Side-chain replacements in a minibinder against a Sphingosinicellaceae glycosyltransferase

The target was UDP-N-acetylglucosamine--LPS N-acetylglucosamine transferase from Sphingosinicellaceae.

Target sequence: MGKRVLAIASGGGHFIQLMRLSPAWDGHAVSIAAVDPTSRALVGDVPFFTFRDVSRADWWRIPAATLDIAAILLKVRPQVIITTGALPGLIAATLARPFGCKSLWVDSIANS

Starting binder sequence: MSFEEFILIAIKQALRVPKEEYRESGIPPTYIVRYRNDNDKLVEAELRPWMEEEDIEYVEIDD

The two are predicted to dock like this:
């Protein structure tokens, strides 16, 4: 029983954290959304989408990023969103919630 | 088992580091996974590389 999964992260370390989770979506129909188009090289042969980056400091960029993410959601129609945080993950999870999309938020802590 | 729990367990398995690759300088991260359960309550689970599946502690947060 494969599910449609959207894995979405902002740039830098959040994307690296996201890709560490890649075995978790084996057997599901995964799509990857990221801000850096060069990240395509790291994701293999799966659908890859880009969106304009946004943070709380750049609040005026929220409408454009929201449109990008909404378009991705309409194309992917995920049943589950997996995100390593930041504002783009919040936007995706919030927009997808009315469609019954579940979300998991993964954060890493350096101390152990 | 809910689908969120199934995915959480898959995340745990993905984060497991084989002993041969485990190094002191590269201490594996601890991960916190958050999701909403079927009662719309926020659940938090802390995942560590050595942890067994039955040792995962799920904490329900009232909101």
């Amino acid at each position: 029983m494969g599910k449609r999964v959207l894995a979405i992260a902002s740039g830098g370390g959040h994307f690296i954290q996201l890709m560490r989770l890649s075995p978790a979506w084996d057997g599901h129909a995964v799509s990857i959304a990221a801000v850096d188009p060069t990240s395509r090289a790291l994701v293999g042969d799966v659908p890859f989408f880009t969106f304009r980056d946004v943070s709380r400091a750049d609040w005026w960029r929220i409408p454009a990023a929201t449109l990008d993410i909404a378009a991705i959601l309409l194309k992917v129609r995920p049943q589950v969103i997996i995100t390593t945080g930041a504002l783009p993950g919040l936007i995706a999870a919030t927009l997808a919630r009315p469609f019954g999309c579940k979300s998991l938020w993964v954060d890493s802590i350096a101390n152990s | 088992m809910s689908f969120e729990e199934f995915i959480l367990i898959a995340i745990k398995q993905a984060l497991r580091v084989p002993k041969e690759e485990y190094r002191e300088s590269g201490i594996p991260p601890t991960y916190i996974v958050r999701y909403r359960n079927d009662n719309d309550k926020l659940v938090e689970a802390e995942l560590r590389p050595w942890m067994e599946e039955e040792d995962i502690e799920y904490v329900e947060i009232d909101d």

Nothing was measured experimentally, and all structures and effects on binding are computational predictions.

The first round combined A10P, L15E and I32Y, and the predicted outcome was a large loss of target engagement. The binder's A10 and L15 had rested against target A24 and L21, while I32 had made a backbone hydrogen bond with target D107 and packed against I109. The variant could not be placed reliably on the target. Proline can disrupt a helix and glutamate suits a nonpolar contact poorly, but neither effect was isolated.

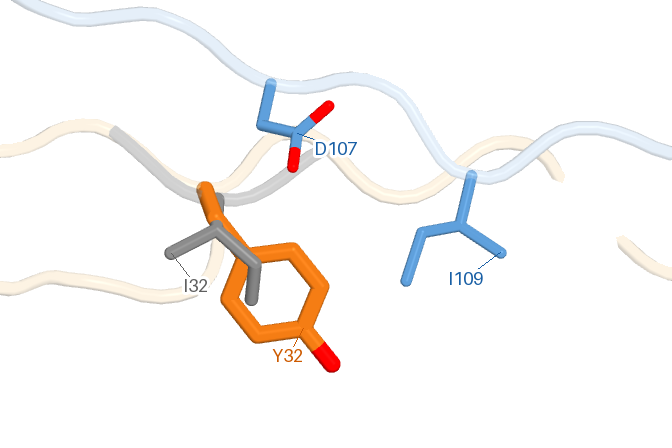
I32Y beside target D107 and I109, with the old side chain in gray, the new one in orange and target residues in blue. Each close-up shows one of several predicted models, with close polar atoms joined by dashes; the text follows the consensus of the predictions, so the two can differ.

In the second round, E4M, L8Y and Y35Q probably left the binder holding the target far less tightly. E4 had formed a salt bridge with target K102, which methionine cannot do, while L8 and Y35 had only grazed the target around L104. No dependable bound arrangement emerged, so the loss could not be traced to a particular contact.

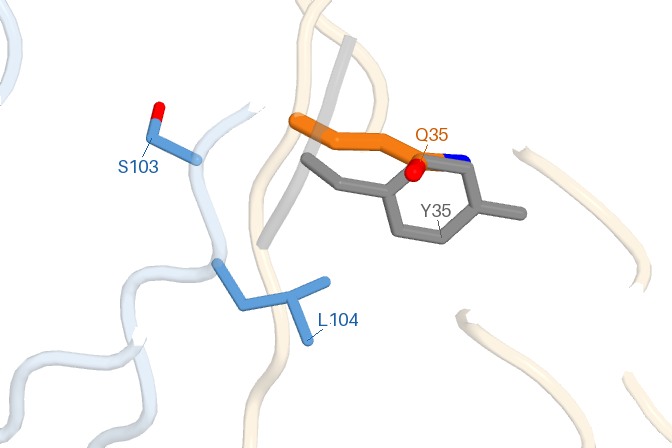
Y35Q with target S103 and L104.

Introduced in the third round, M51G made essentially no difference to predicted binding. Neither methionine nor glycine at this loop position kept in contact with the target, and the starting sequence remained the working design.

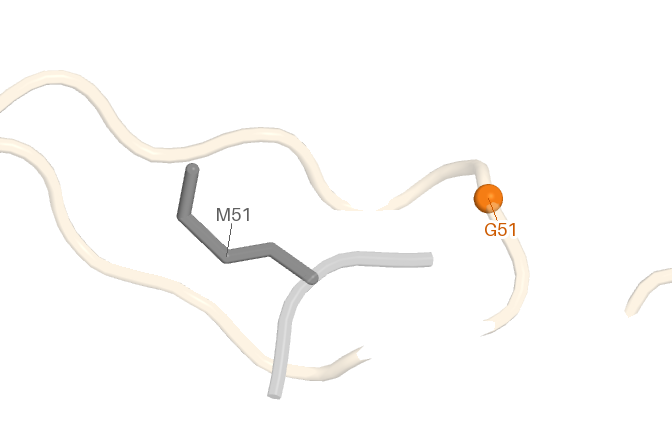
M51G, with the old binder laid onto the new pose and no target residue near enough to draw.

The fourth round brought E4V, V33N and R36H, whose predicted effect on engagement was a severe reduction. On the binder's first strand, V33 had packed against target L104 and V106, and R36 had lain near the like-charged target R97. The variant's position on the target was uncertain. Putting a polar amide against nonpolar side chains may have hurt, as may removing the charge at position 4.

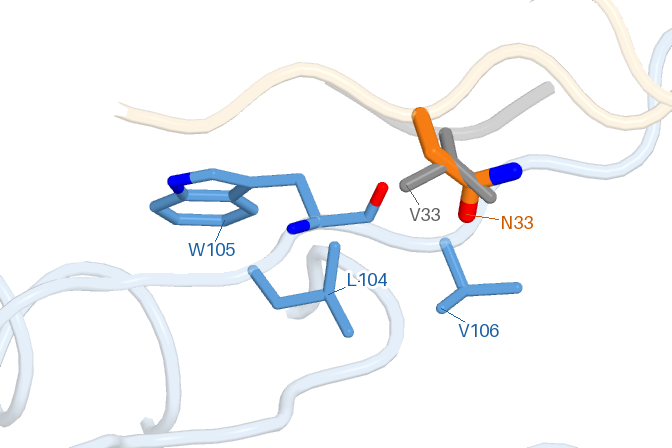
V33N with target L104, W105 and V106.

The outcome of F6L in the fifth round was an improvement in predicted engagement, and the variant became the working design. F6, in the binder's first helix, had only brushed target H28, and leucine made no lasting contact. The smaller side chain may have let the helix sit more comfortably, though the contacts did not explain the gain.

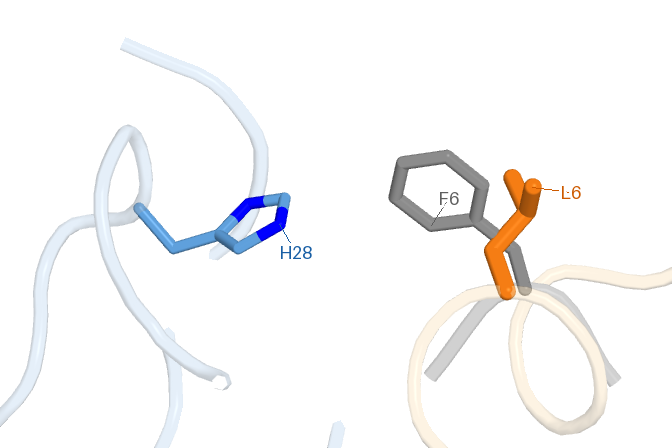
F6L with target H28.

In the sixth round, F3Y, R34E and R36Y were expected to leave binding much weaker. F3 had packed against target V80, the backbone of R34 had bonded to target W105, and R36 had rested on target R97. No convincing complex was obtained. The charge reversal and the two new tyrosines came together, so their costs could not be separated.

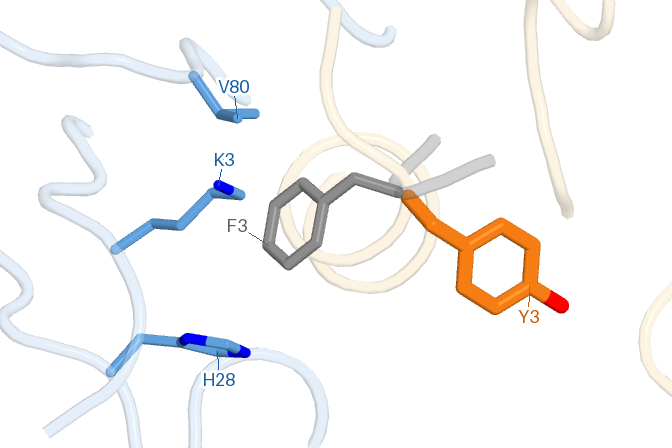
F3Y with target K3, H28 and V80, the variant being laid onto the earlier design's pose.

Placed in the working design in the seventh round, A10M, P29D and R34G sharply impaired modelled binding. The contacts hardly changed: M10 grazed target A24 and D26, D29 lay against target N111 as proline had, and G34 kept the backbone bond to target W105. Glycine favors strands poorly and may have loosened this one, but that remains an inference.

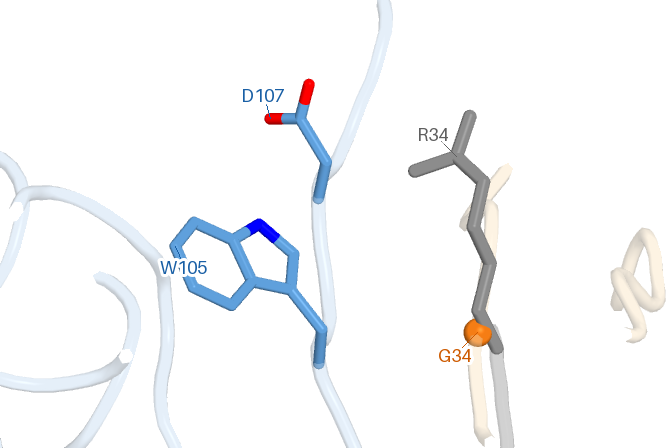
R34G with target W105 and D107.

The eighth round tested P29V alone, and computed engagement was reduced. Proline, at the start of the binder's first strand, had packed against target N111, whereas valine only skimmed target residues 108 to 111. The binder shifted, losing the packing of T30 on target I109, while L6 reached target K3 and V17 reached R20 and P23. Branched valine may have fitted this end of the strand poorly.

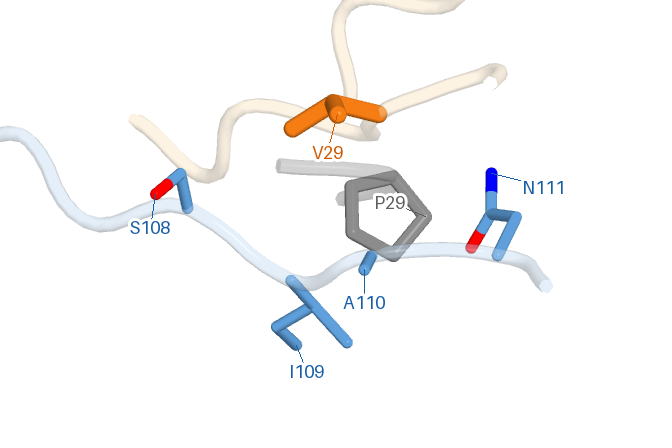
P29V with target S108, I109, A110 and N111.

For F3Y, A14N and P29L, in the ninth round, the predicted outcome was a large loss. Y3 extended the contact with target V80 to K3 and H28, and N14, replacing a lightly touching alanine, bonded to the backbone of target R20 and packed against P23. L29, however, only brushed target I109 and N111. As with valine, a branched residue there may have been awkward, and the added contacts did not rescue the design.

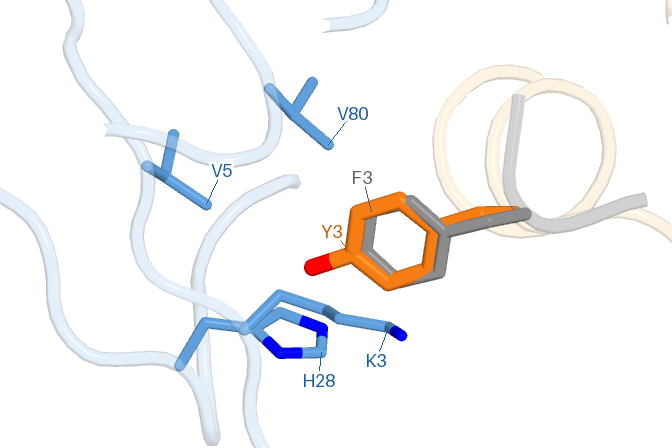
F3Y with target K3, V5, H28 and V80.

In the tenth round, I9K probably left the binder attached less tightly. Neither residue at this helical position touched the target consistently, so the interface offered no explanation. Isoleucine may have supported the binder's own fold better than charged lysine did.

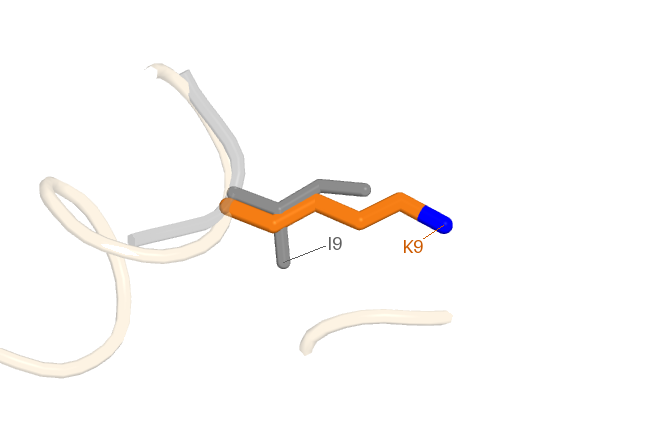
I9K, with no target residue near enough to draw.

Introduced together in the eleventh round, F3N, R16K and R48Y boosted predicted binding, and all were carried forward. Where phenylalanine had packed against target V80, N3 hydrogen-bonded to target K3 and lay against Q79, V80 and K102. The binder's L6 also gained target K3 and H28, and I7 gained K102. Positions 16 and 48 stayed clear of the target. A small amide plausibly suited this lysine-flanked patch, although F3N was never tested alone.

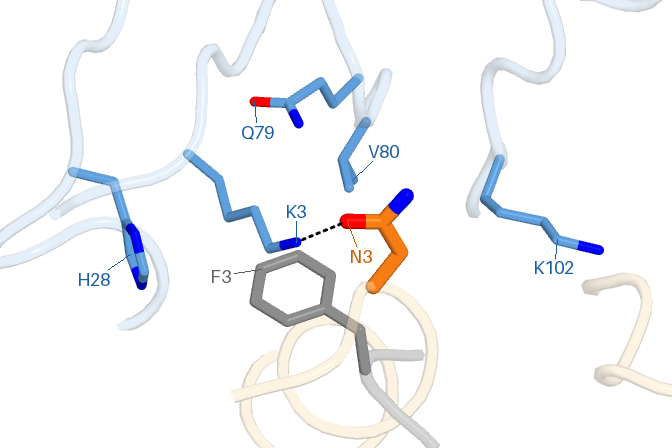
F3N with target K3, H28, Q79, V80 and K102.

The twelfth round combined E21M, P28K and R36Q, and the modelled effect was reduced engagement. Q36 exchanged a like-charge approach to target R97 for a hydrogen bond, and K28 made more contact with target N111 than proline had. M21 grazed target R20, much as glutamate had. These apparently favorable contacts did not account for the decline, though removing a loop proline or an acid near R20 could have contributed.

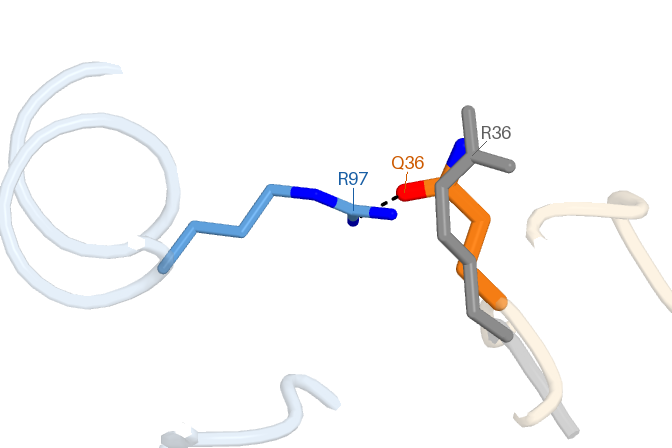
R36Q with target R97.

The predicted outcome of P18A in the thirteenth round was an improvement, and it joined the working design. Neither residue held a target contact, but the binder's Q13 gained a hydrogen bond to the backbone of target R20 and packing against L21, and E20 formed a salt bridge with R20. The backbone bond from P28 to target N111 was lost. Alanine, which favors helices, may have let the first helix settle against the target.

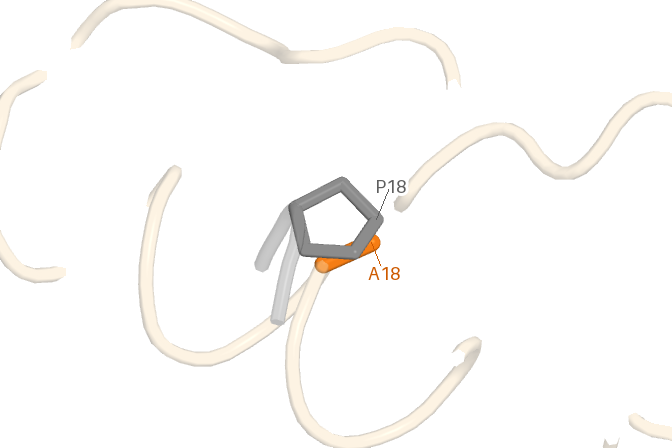
P18A, with no target residue near enough to draw.

In the fourteenth round, Y35L probably left the binder holding about as tightly as before, and it was not kept. Tyrosine had packed against target L104, whereas leucine only brushed S103 and L104. The binder's N37 lost its backbone bond to target K102, perhaps offset by salt bridges from E4 to target K102 and from E21 to target R20.

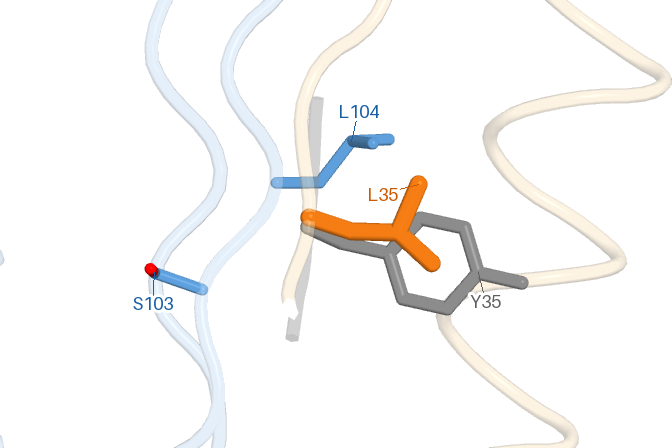
Y35L with target S103 and L104.

Swapped in during the fifteenth round, I7L, Q13V and R36K impaired predicted binding. L7 still packed along target residues 102 to 104, and K36 remained against the like-charged target R97. V13 kept the packing on target L21, P23 and A24 but could not reproduce glutamine's hydrogen bond to the R20 backbone. That was a plausible cause, although the binder's M1 and Y31 also lost packing on target H28 and Q17, respectively.

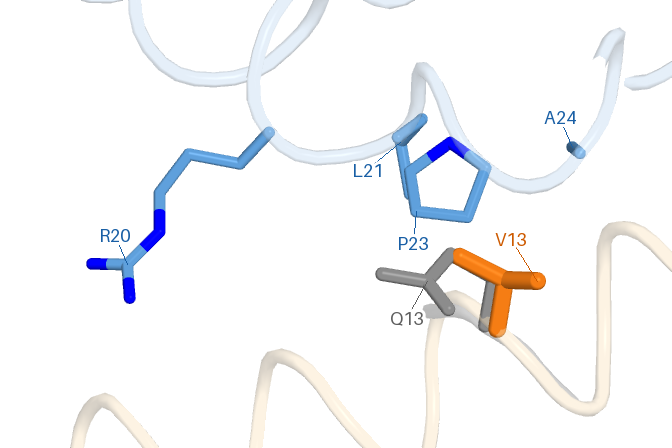
Q13V with target R20, L21, P23 and A24.

With Y35I in the sixteenth round, computed engagement was comparable to that of the working design, which was retained. Isoleucine packed against target L104 as tyrosine had. The binder's Y31 lost target Q17 and N37 lost its bond to target K102, while E4, I7 and V33 gained contacts. Together with Y35L, this suggested that position 35 did not require an aromatic ring.

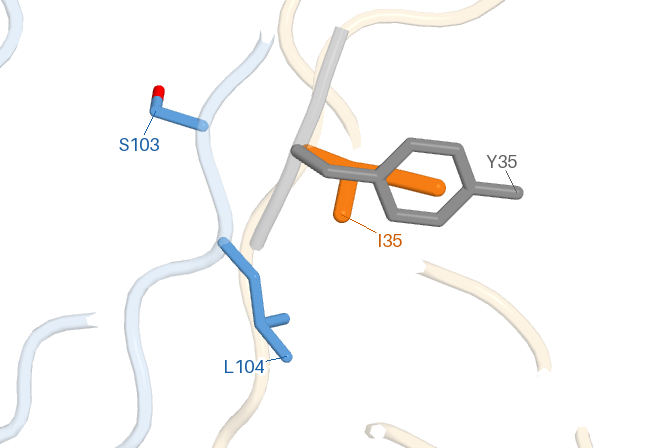
Y35I with target S103 and L104.

The seventeenth round tested L6V, and the predicted outcome was no appreciable change. Leucine had packed against target K3, H28 and V80, and the shorter valine kept the latter two. The binder's M1 and Y31 also lost some packing. Either aliphatic residue seemed adequate here, and leucine stayed.

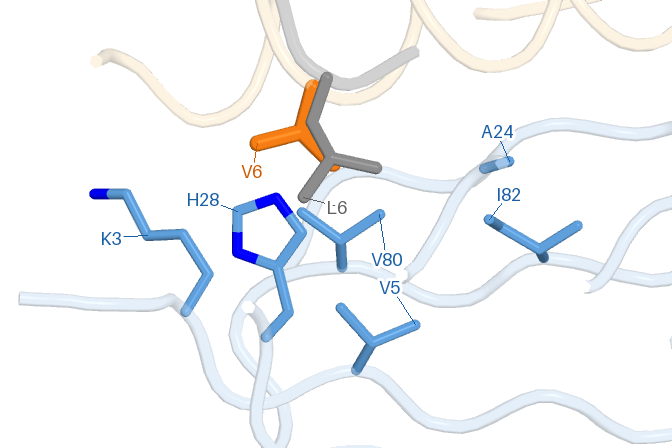
L6V with target K3, V5, A24, H28, V80 and I82.

In the eighteenth round, E24D, V33A and R36A probably weakened binding. The shorter D24 lost glutamate's salt bridge with target R20, and A33 only grazed the target strand where valine had packed against V106. A36 no longer reached target R97, and the binder's D40 switched its salt bridge from R97 to target K102. Each shortening gave up a contact, so any could have contributed.

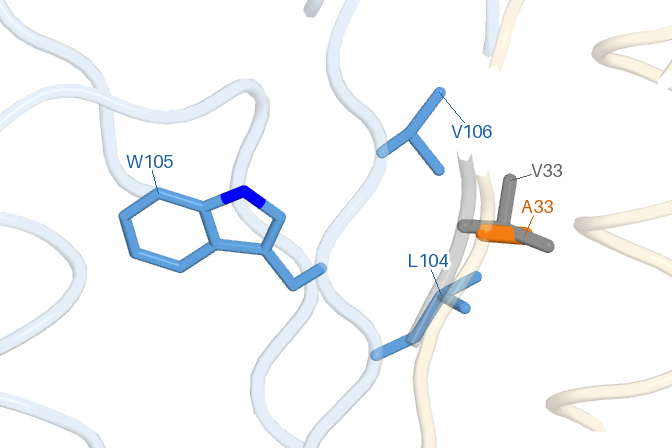
V33A with target L104, W105 and V106.

Introduced in the nineteenth round, P29G did not appreciably alter predicted binding and was not adopted. Proline by then only skimmed target S108 and A110, and glycine skimmed I109. The earlier loss with valine therefore seemed more likely to reflect its shape than a need for proline, although the surrounding design had since changed.

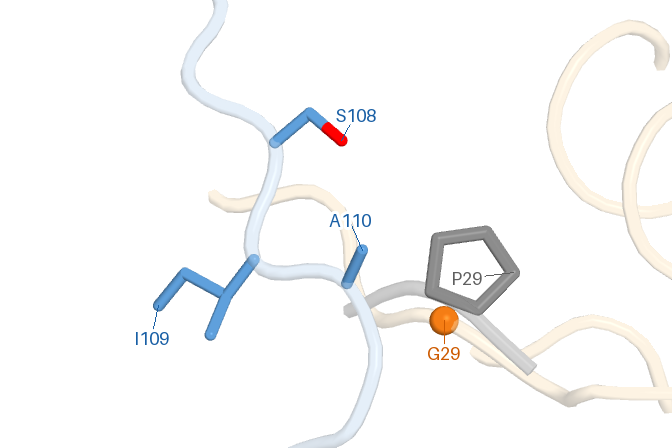
P29G with target S108, I109 and A110.

The best design overall was that of the thirteenth round, carrying F3N, F6L, R16K, P18A and R48Y. It was predicted to bind far better than the starting design, with a confidently modelled interface.

Final binder sequence: MSNEELILIAIKQALKVAKEEYRESGIPPTYIVRYRNDNDKLVEAELYPWMEEEDIEYVEIDD

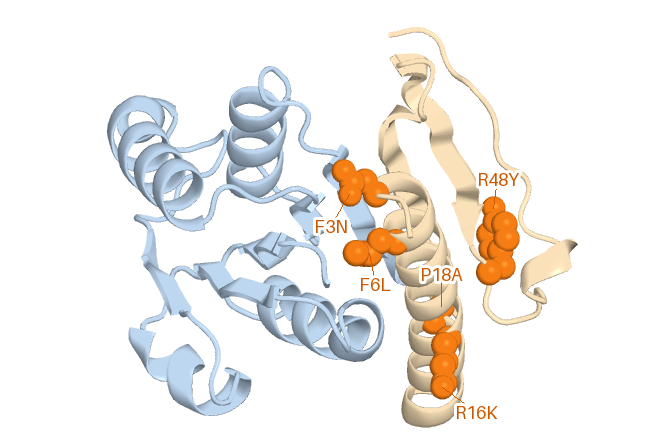
The whole final complex, with the target in pale blue, the binder in pale orange and side chains that differ from the start as orange spheres.

The predictions favored a binder that paired a strand with the target's, through backbone bonds from T30, I32 and R34 to target I109, D107 and W105. Along that strand, Y31 bonded to target Q17 and packed against V106 and S108, V33 supplied a nonpolar contact with V106, and tyrosine, leucine or isoleucine served at position 35 beside target L104. Proline or glycine suited position 29. R36 lay against target R97 despite their shared charge, with binder D40 providing a salt bridge. Every variant that replaced R36 fared worse, though always with other replacements present.

In the first helix, the favored design had a small polar residue at position 3 near target K3, leucine or valine at position 6 against target H28 and V80, and nonpolar I7 and I11 over target L104. Around target R20, it offered a hydrogen-bonding glutamine at position 13, nonpolar V17 and glutamates at positions 20 and 24. The predictions argued against proline at position 18, lysine at position 9 and valine at position 29. More tentatively, since these came only in combinations, they also disfavored tyrosine at position 3, removal of the acid at position 4, a shortened acid at position 24 and a polar or smaller residue at position 33.